Student: Which surface of the Apple domain of Caenorhabditis elegans let-653 does this minibinder cover?

Target: CSGEYAFTYLSDRYMDQKSVIKWTTKANLEECLSDCLDEKSFECRSISFNRTDGGCHMSKDSQISRPEAIRLNNNPNYRIDYYENNC

Starting binder: GLHVINFPFLNGDKEETMGVVMPASTSKKTKKRVERVVKEIKKKVEKYIKKNKDKKKSSKKIDEYHIKLQLKIRKIMKQ

Here is the predicted structure of the unmutated complex.
């Protein structure tokens, strides 16, 4: 996309740890999304954001390219959601 | 800031949410197009959940609806 972006998301999903390239901590979702959009070392296609601790997990894989890598979150102590860059 | 268009649904006993997140600055035209697609997907998810109310938590069919949402949004965003 050359102007506008959109992330689709589904709660209680996250990208398998083997597919995560960069792990960082952000204060909120918007900062995690911005970090993904600004990433220069790899093409960030998805993030998994933990609302509890600010964990921002970035991947070059997506649900479309690697649907088998998406995990269901069954841990009630984690509030982690999956966001996909649709640009 | 962010503009969010989403809907909740029950997957087994757990309330989950599906939707789209965009910049607050996104054009009205794009926001309306996204809203229309999200409403379409919402109806399909709600029908599925209603028909399968007694089923154990299911991620596969919900993930398929999320993929359908993704593809429709990509078409709007001209990727």
């Amino acid at each position: 996309c050359s102007g506008e972006y959109a992330f689709t998301y589904l709660s209680d999903r996250y990208m398998d740890q083997k597919s995560v390239i960069k792990w960082t901590t952000k204060a909120n979702l918007e900062e995690c999304l911005s970090d993904c959009l600004d990433e220069k070392s790899f093409e960030c296609r998805s993030i998994s954001f933990n609302r509890t601790d600010g964990g921002c997990h970035m991947s070059k894989d997506s649900q479309i390219s690697r649907p088998e890598a998406i995990r269901l979150n069954n841990n009630p102590n984690y509030r982690i959601d999956y966001y996909e860059n649709n640009c | 800031g962010l503009h969010v268009i989403n809907f909740p649904f029950l997957n087994g006993d757990k309330e989950e949410t599906m939707g789209v997140v965009m910049p607050a600055s996104t054009s009205k035209k794009t926001k309306k197009r996204v809203e229309r697609v999200v409403k379409e997907i919402k109806k399909k998810v709600e029908k599925y959940i209603k028909k399968n109310k007694d089923k154990k938590k299911s991620s596969k069919k919900i993930d398929e609806y999320h993929i359908k949402l993704q593809l429709k949004i990509r078409k709007i965003m001209k990727q």

Tutor: It covers the target's strand from F7 to S11 and its surroundings. The binder's second strand pairs with that strand, and its second helix lies across target T8, L10, Q63 and I64. All structures and outcomes here are computed predictions rather than measurements.

Student: I'll name binder residues first, then their target partners. Loop residue T26 grazes E4. Is T26->A predicted to bind less well than the start?

Tutor: No, it is predicted to bind slightly better, so this becomes the running best. Alanine also just grazes E4, leaving the gain unexplained.

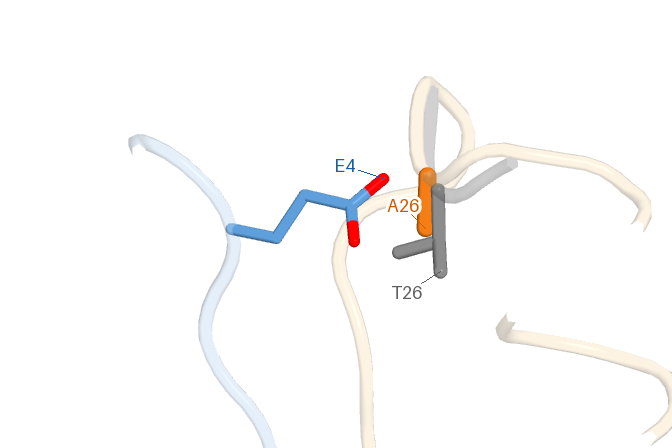
T26->A beside target E4, with the old side chain gray, the new one orange and target residues blue. Here and below, any dashes link polar atoms that lie close in one sampled model; a bond that most other predictions lack is treated as absent in the text.

Student: I73, in the second helix, rests against T8 and N86. Should I expect I73->D to change binding?

Tutor: Yes, expect a change for the worse. Aspartate hydrogen-bonds to N86 but leaves T8, and its charge may be costly to bury.

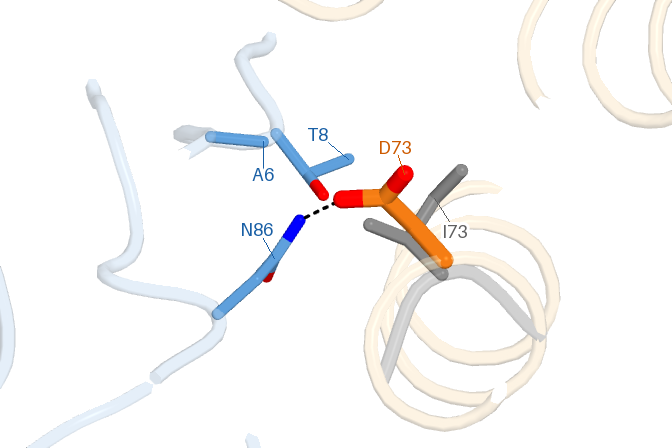
I73->D with target A6, T8 and N86.

Student: A26 skims E4, and helical I62 contacts L10. Is A26->K with I62->K beneficial, detrimental or neutral?

Tutor: Detrimental, by prediction. K26 forms a salt bridge with E4, but K62 has no steady partner. Losing hydrophobic cover over L10 may outweigh the bridge.

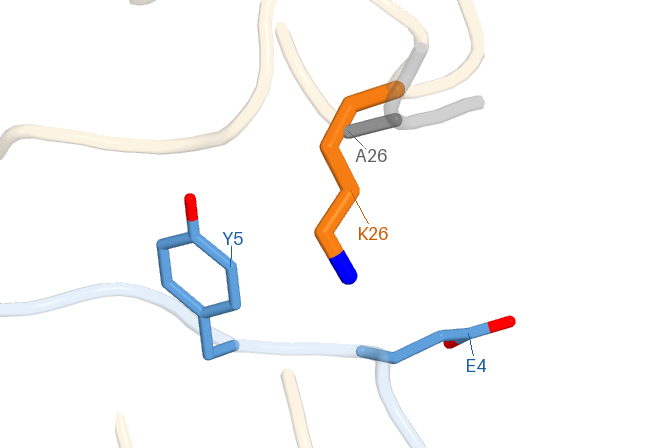
A26->K with target E4 and Y5.

Student: First-strand N6 touches and hydrogen-bonds to Y9, while second-strand K14 currently lacks a steady contact. What is the expected effect of N6->S with K14->W?

Tutor: Essentially none is expected. Serine keeps both interactions, and tryptophan's contacts with D12 and N74 through P76 apparently add little.

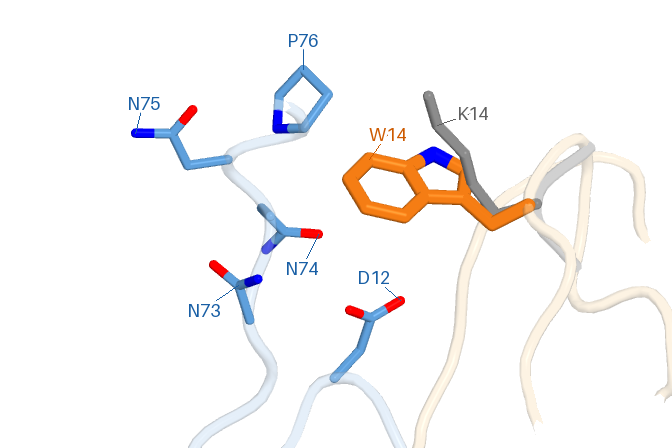
K14->W with target D12 and N73 through P76.

Student: Helical I67 leans on Q63. Briefly, how does I67->E change binding?

Tutor: It erodes predicted binding. Glutamate only brushes Q63 and I64, and binder Q70 and L71 lose contacts, suggesting a less snug helix.

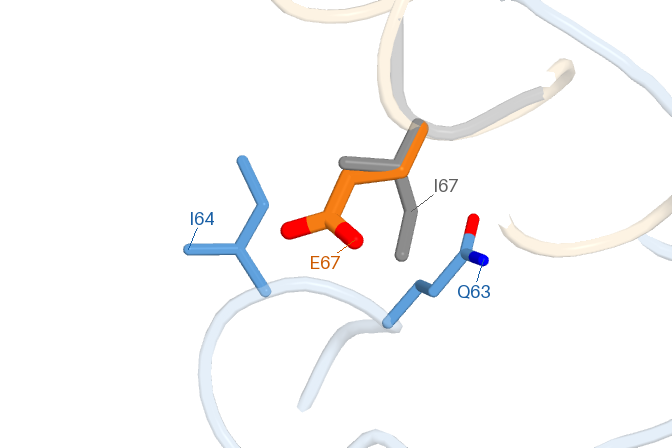
I67->E with target Q63 and I64.

Student: N6 hydrogen-bonds to Y9, and first-helix T30 to E4. Is N6->F with T30->Y expected to bind less well than the running best?

Tutor: Yes, weaker binding is predicted. F6 still meets Y9, while Y30 hardly reaches E4. Both hydrogen bonds disappear, and either loss could matter.

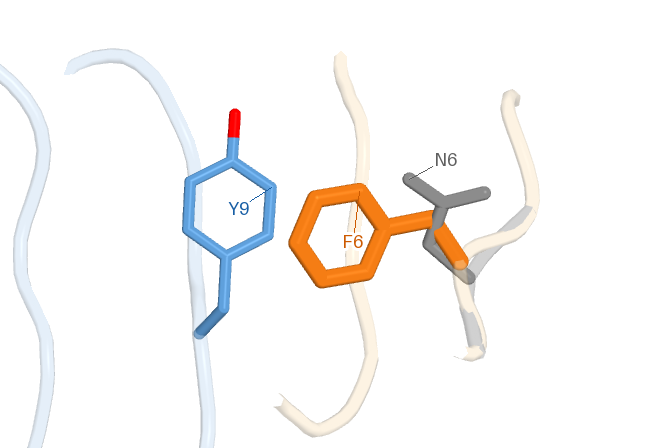
N6->F with target Y9.

Student: A26 has only its glancing contact with E4. Should I expect A26->Y to leave binding intact?

Tutor: Yes, expect it intact. Tyrosine lies against E4 and Y5 and hydrogen-bonds to Y5's backbone, but binder G1 and L2 lose contacts, perhaps cancelling the benefit.

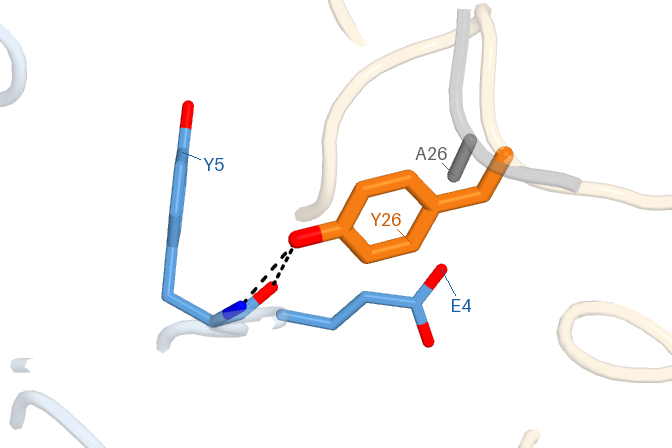
A26->Y with target E4 and Y5.

Student: Strand residue T17 touches Y9 and pairs with S11; helical L69 touches T8. Which label fits T17->Q with L69->R?

Tutor: Detrimental, as modelled. Q17 keeps the pairing but leaves Y9; R69 keeps T8 and hydrogen-bonds to Y9's backbone. Lost packing or a partly buried charge could be responsible.

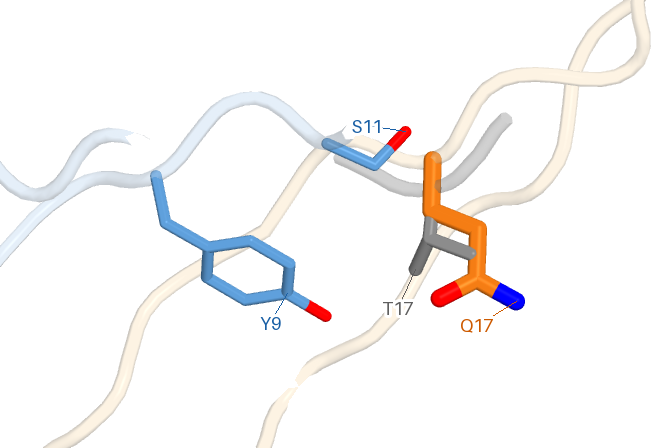
T17->Q with target Y9 and S11.

Student: V21 pairs with F7's backbone and nestles against Y9 and Y83. What should V21->L do to binding?

Tutor: No real effect is expected. Leucine preserves those contacts, suggesting room for a larger hydrophobic side chain.

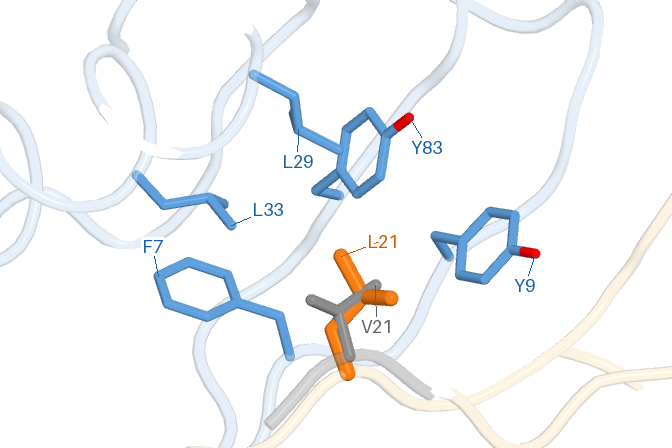
V21->L with target F7, Y9, L29, L33 and Y83.

Student: Helical D63 forms a salt bridge with R13. How does D63->N change binding?

Tutor: It leaves predicted binding about as is. Asparagine hydrogen-bonds to R13 and contacts Q63, so the charge seems dispensable.

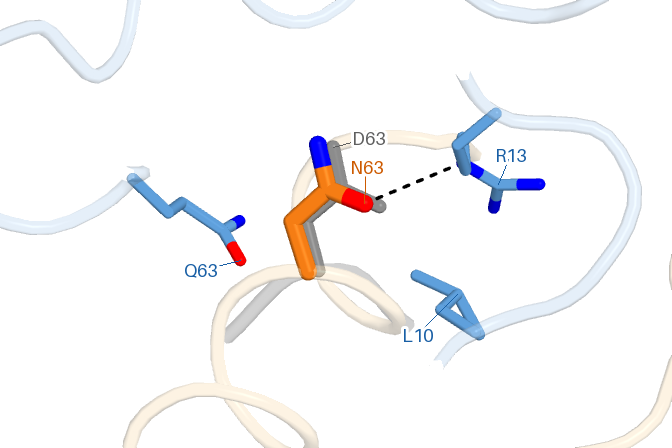
D63->N with target L10, R13 and Q63.

Student: Strand residue M22 covers A6, and I62 covers L10. Would M22->V with I62->M be expected to bind less well?

Tutor: No, comparable binding is expected. Valine retains A6, while M62 only skims L10 and R13. Close packing there may matter less than staying nonpolar.

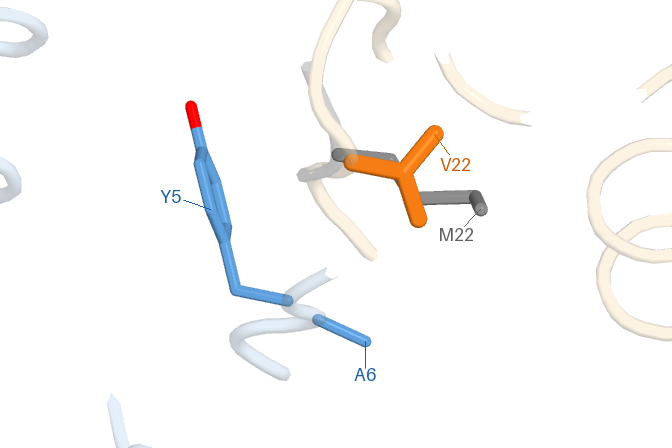
M22->V with target Y5 and A6.

Student: Should I expect M22->L alone, at that same A6 contact, to change binding?

Tutor: Expect it to stay intact. Leucine also reaches A6, which apparently accepts various aliphatic partners.

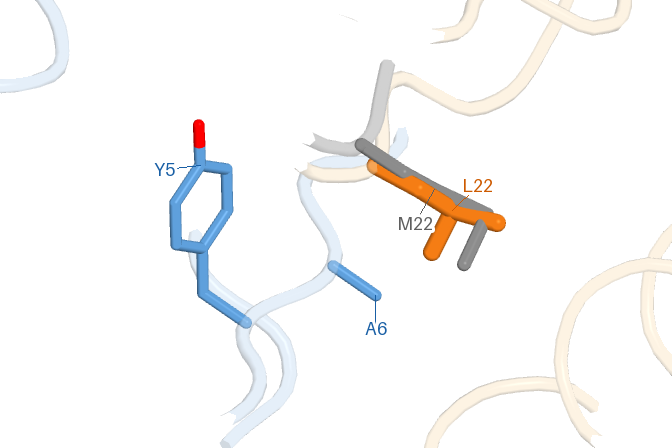
M22->L with target Y5 and A6.

Student: Terminal G1 hydrogen-bonds to E30 through its backbone, and M22 still meets A6. How would you label G1->H with M22->F?

Tutor: Detrimental, by prediction. Both contacts persist, but binder L2 leaves target L29 and L33. That also happens in the neutral A26->Y design, so the cause is unclear.

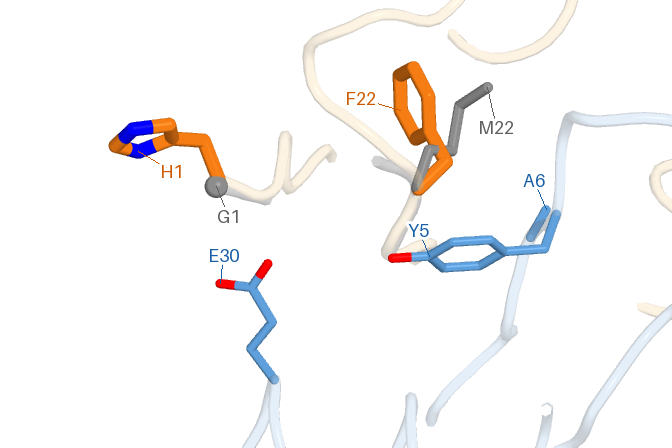
M22->F and G1->H with target Y5, A6 and E30.

Student: Strand residue E16 bridges to R13 but sits near negatively charged D12; V21 touches Y9 and Y83. What is expected of E16->V with V21->L?

Tutor: Little change in expected binding. V16 grazes L10 and S11, and L21 adds L29. Removing an attraction and a repulsion together may balance out.

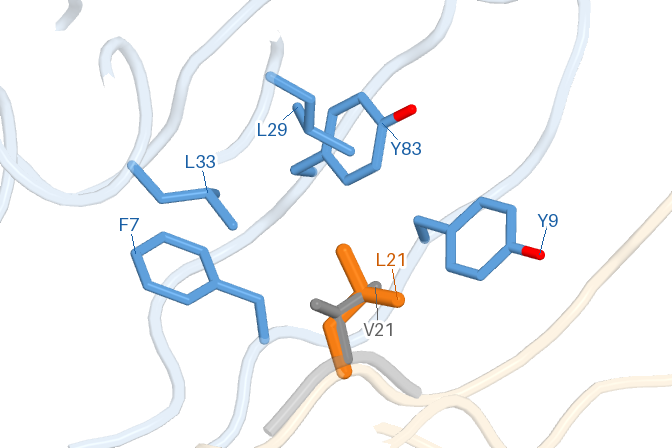
V21->L with target F7, Y9, L29, L33 and Y83.

Student: E16 has those same charged neighbours, and helical M77 contacts C1, E4, Y5 and A6. How does E16->H with M77->I affect binding?

Tutor: Computed binding stays about level. Histidine hydrogen-bonds to D12, and isoleucine meets C1, A6 and N86, plausibly an even exchange.

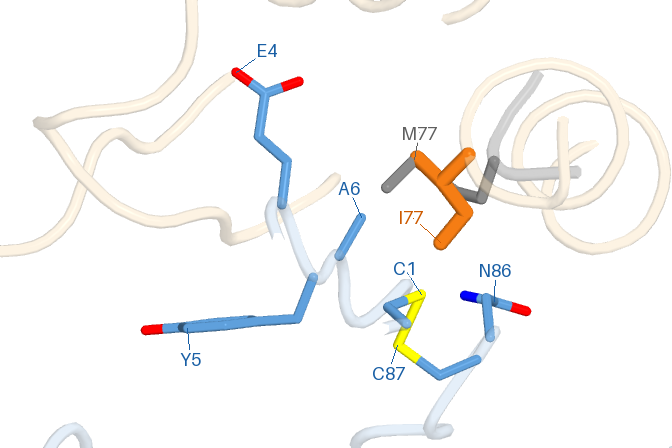
M77->I with target C1, E4, Y5, A6, N86 and C87.

Student: T17 contacts Y9 and S11, while V20, on the same strand, skims A6 through Y9. Is T17->N with V20->K predicted to bind less well than the running best?

Tutor: Yes, its predicted binding is far weaker. N17 keeps its contacts, and K20 presses against A6 through T8, hydrogen-bonding to A6's backbone and N86. Burying lysine beside the paired strands may cost more than those bonds repay, though neither mutation is isolated.

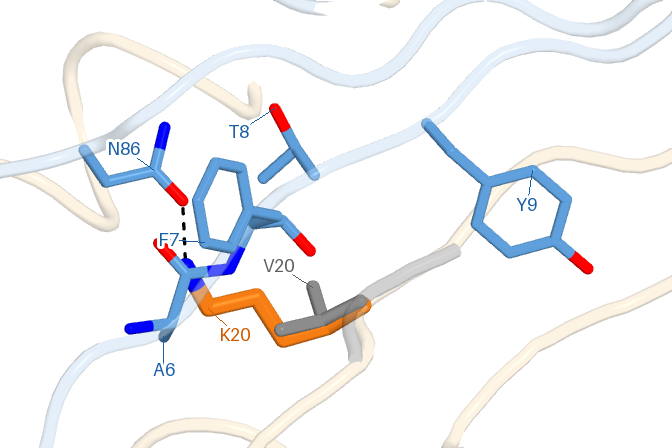
V20->K with target A6 through Y9 and N86.

Student: D63 bridges to R13, and I73 meets T8 and N86. Should I expect D63->W with I73->N to change binding?

Tutor: Expect it roughly intact. Tryptophan spreads over L10, R13, Q63, I70 and Y82, while binder N73 only hydrogen-bonds to N86. The added packing may offset losing T8, or neutral asparagine may be easier to accommodate than aspartate.

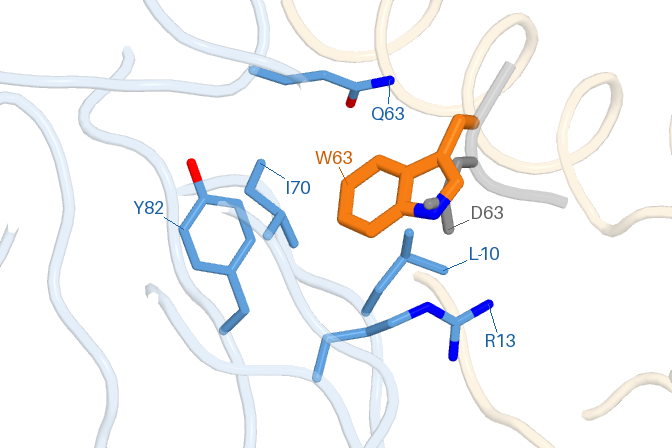
D63->W with target L10, R13, Q63, I70 and Y82.

Student: T17 lies against Y9 and pairs with S11. Helical Q70 touches T8, I64 and E84, hydrogen-bonding to Q63 and E84. Which label fits T17->E with Q70->S?

Tutor: Beneficial, as modelled, making this the running best. E17 keeps its contacts and adds a hydrogen bond to Y9. S70 hydrogen-bonds to T8, and binder H66 gains a bond to T8's backbone. A smaller side chain may let the helix settle, but either mutation could supply the gain.

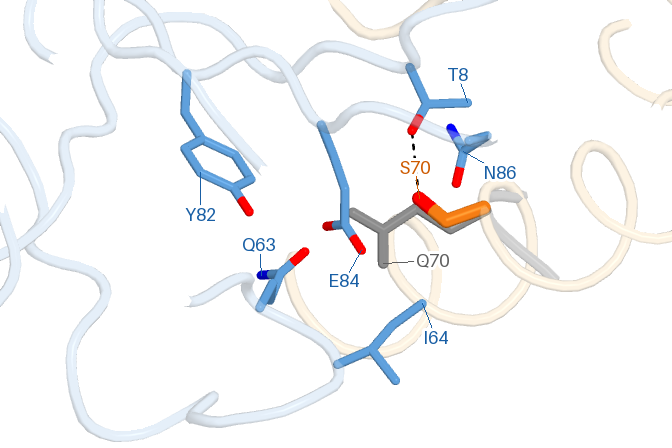
Q70->S with target T8, Q63, I64, Y82, E84 and N86.

Student: Loop residue D13 has no steady partner, and helical S59 brushes R13 and L72. What is the expected effect of D13->G with S59->T?

Tutor: They are expected to enhance binding slightly, and both are kept. The contacts are unchanged and offer no explanation, though glycine might ease the loop's turn.

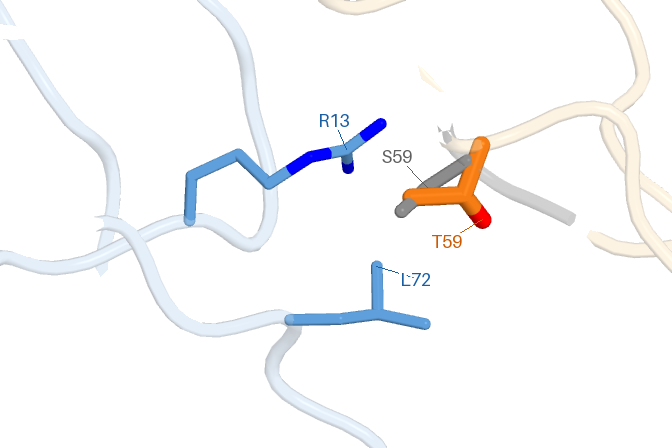
S59->T with target R13 and L72.

Student: Which design comes out best overall?

Tutor: The one carrying D13->G, T17->E, T26->A, S59->T and Q70->S. Its predicted binding is far better than the start's, with a confidently modelled interface.

Its sequence: GLHVINFPFLNGGKEEEMGVVMPASASKKTKKRVERVVKEIKKKVEKYIKKNKDKKKSTKKIDEYHIKLSLKIRKIMKQ

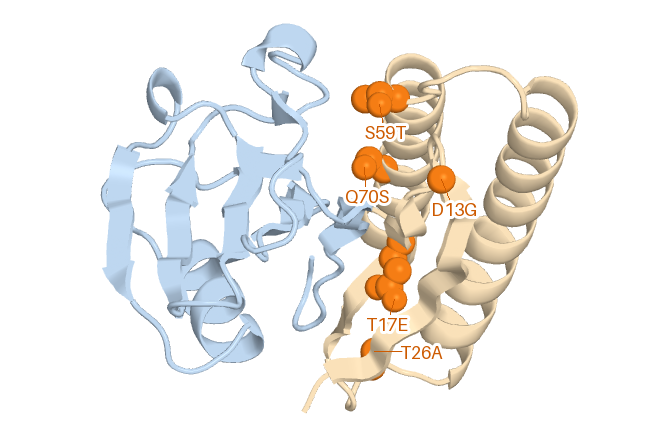
The final complex, with the target pale blue, the binder pale orange and side chains that differ from the start as orange spheres.

Student: So what does this target want from a binder?

Tutor: The predictions favor a strand whose positions 17, 19 and 21 pair with target S11, Y9 and F7. Around target Y9, they favor a small hydrogen-bonding residue at binder position 6 and valine or leucine at 21, with an aliphatic residue at 22 over target A6. Glutamate at 17 and serine at 70 are favored together.

Along the binder's helix, the best design keeps hydrophobic residues at 62, 67, 69, 73 and 77, H66 against the target's strand, and R74 bridging to target E84. Binder positions 16 and 63 appear tolerant.

The predictions disfavor acidic residues at binder positions 67 and 73. With less certainty, because the mutations come in pairs, they also disfavor positive charges at 20, 62 and 69 and bulky rings at 1, 6, 22 and 30.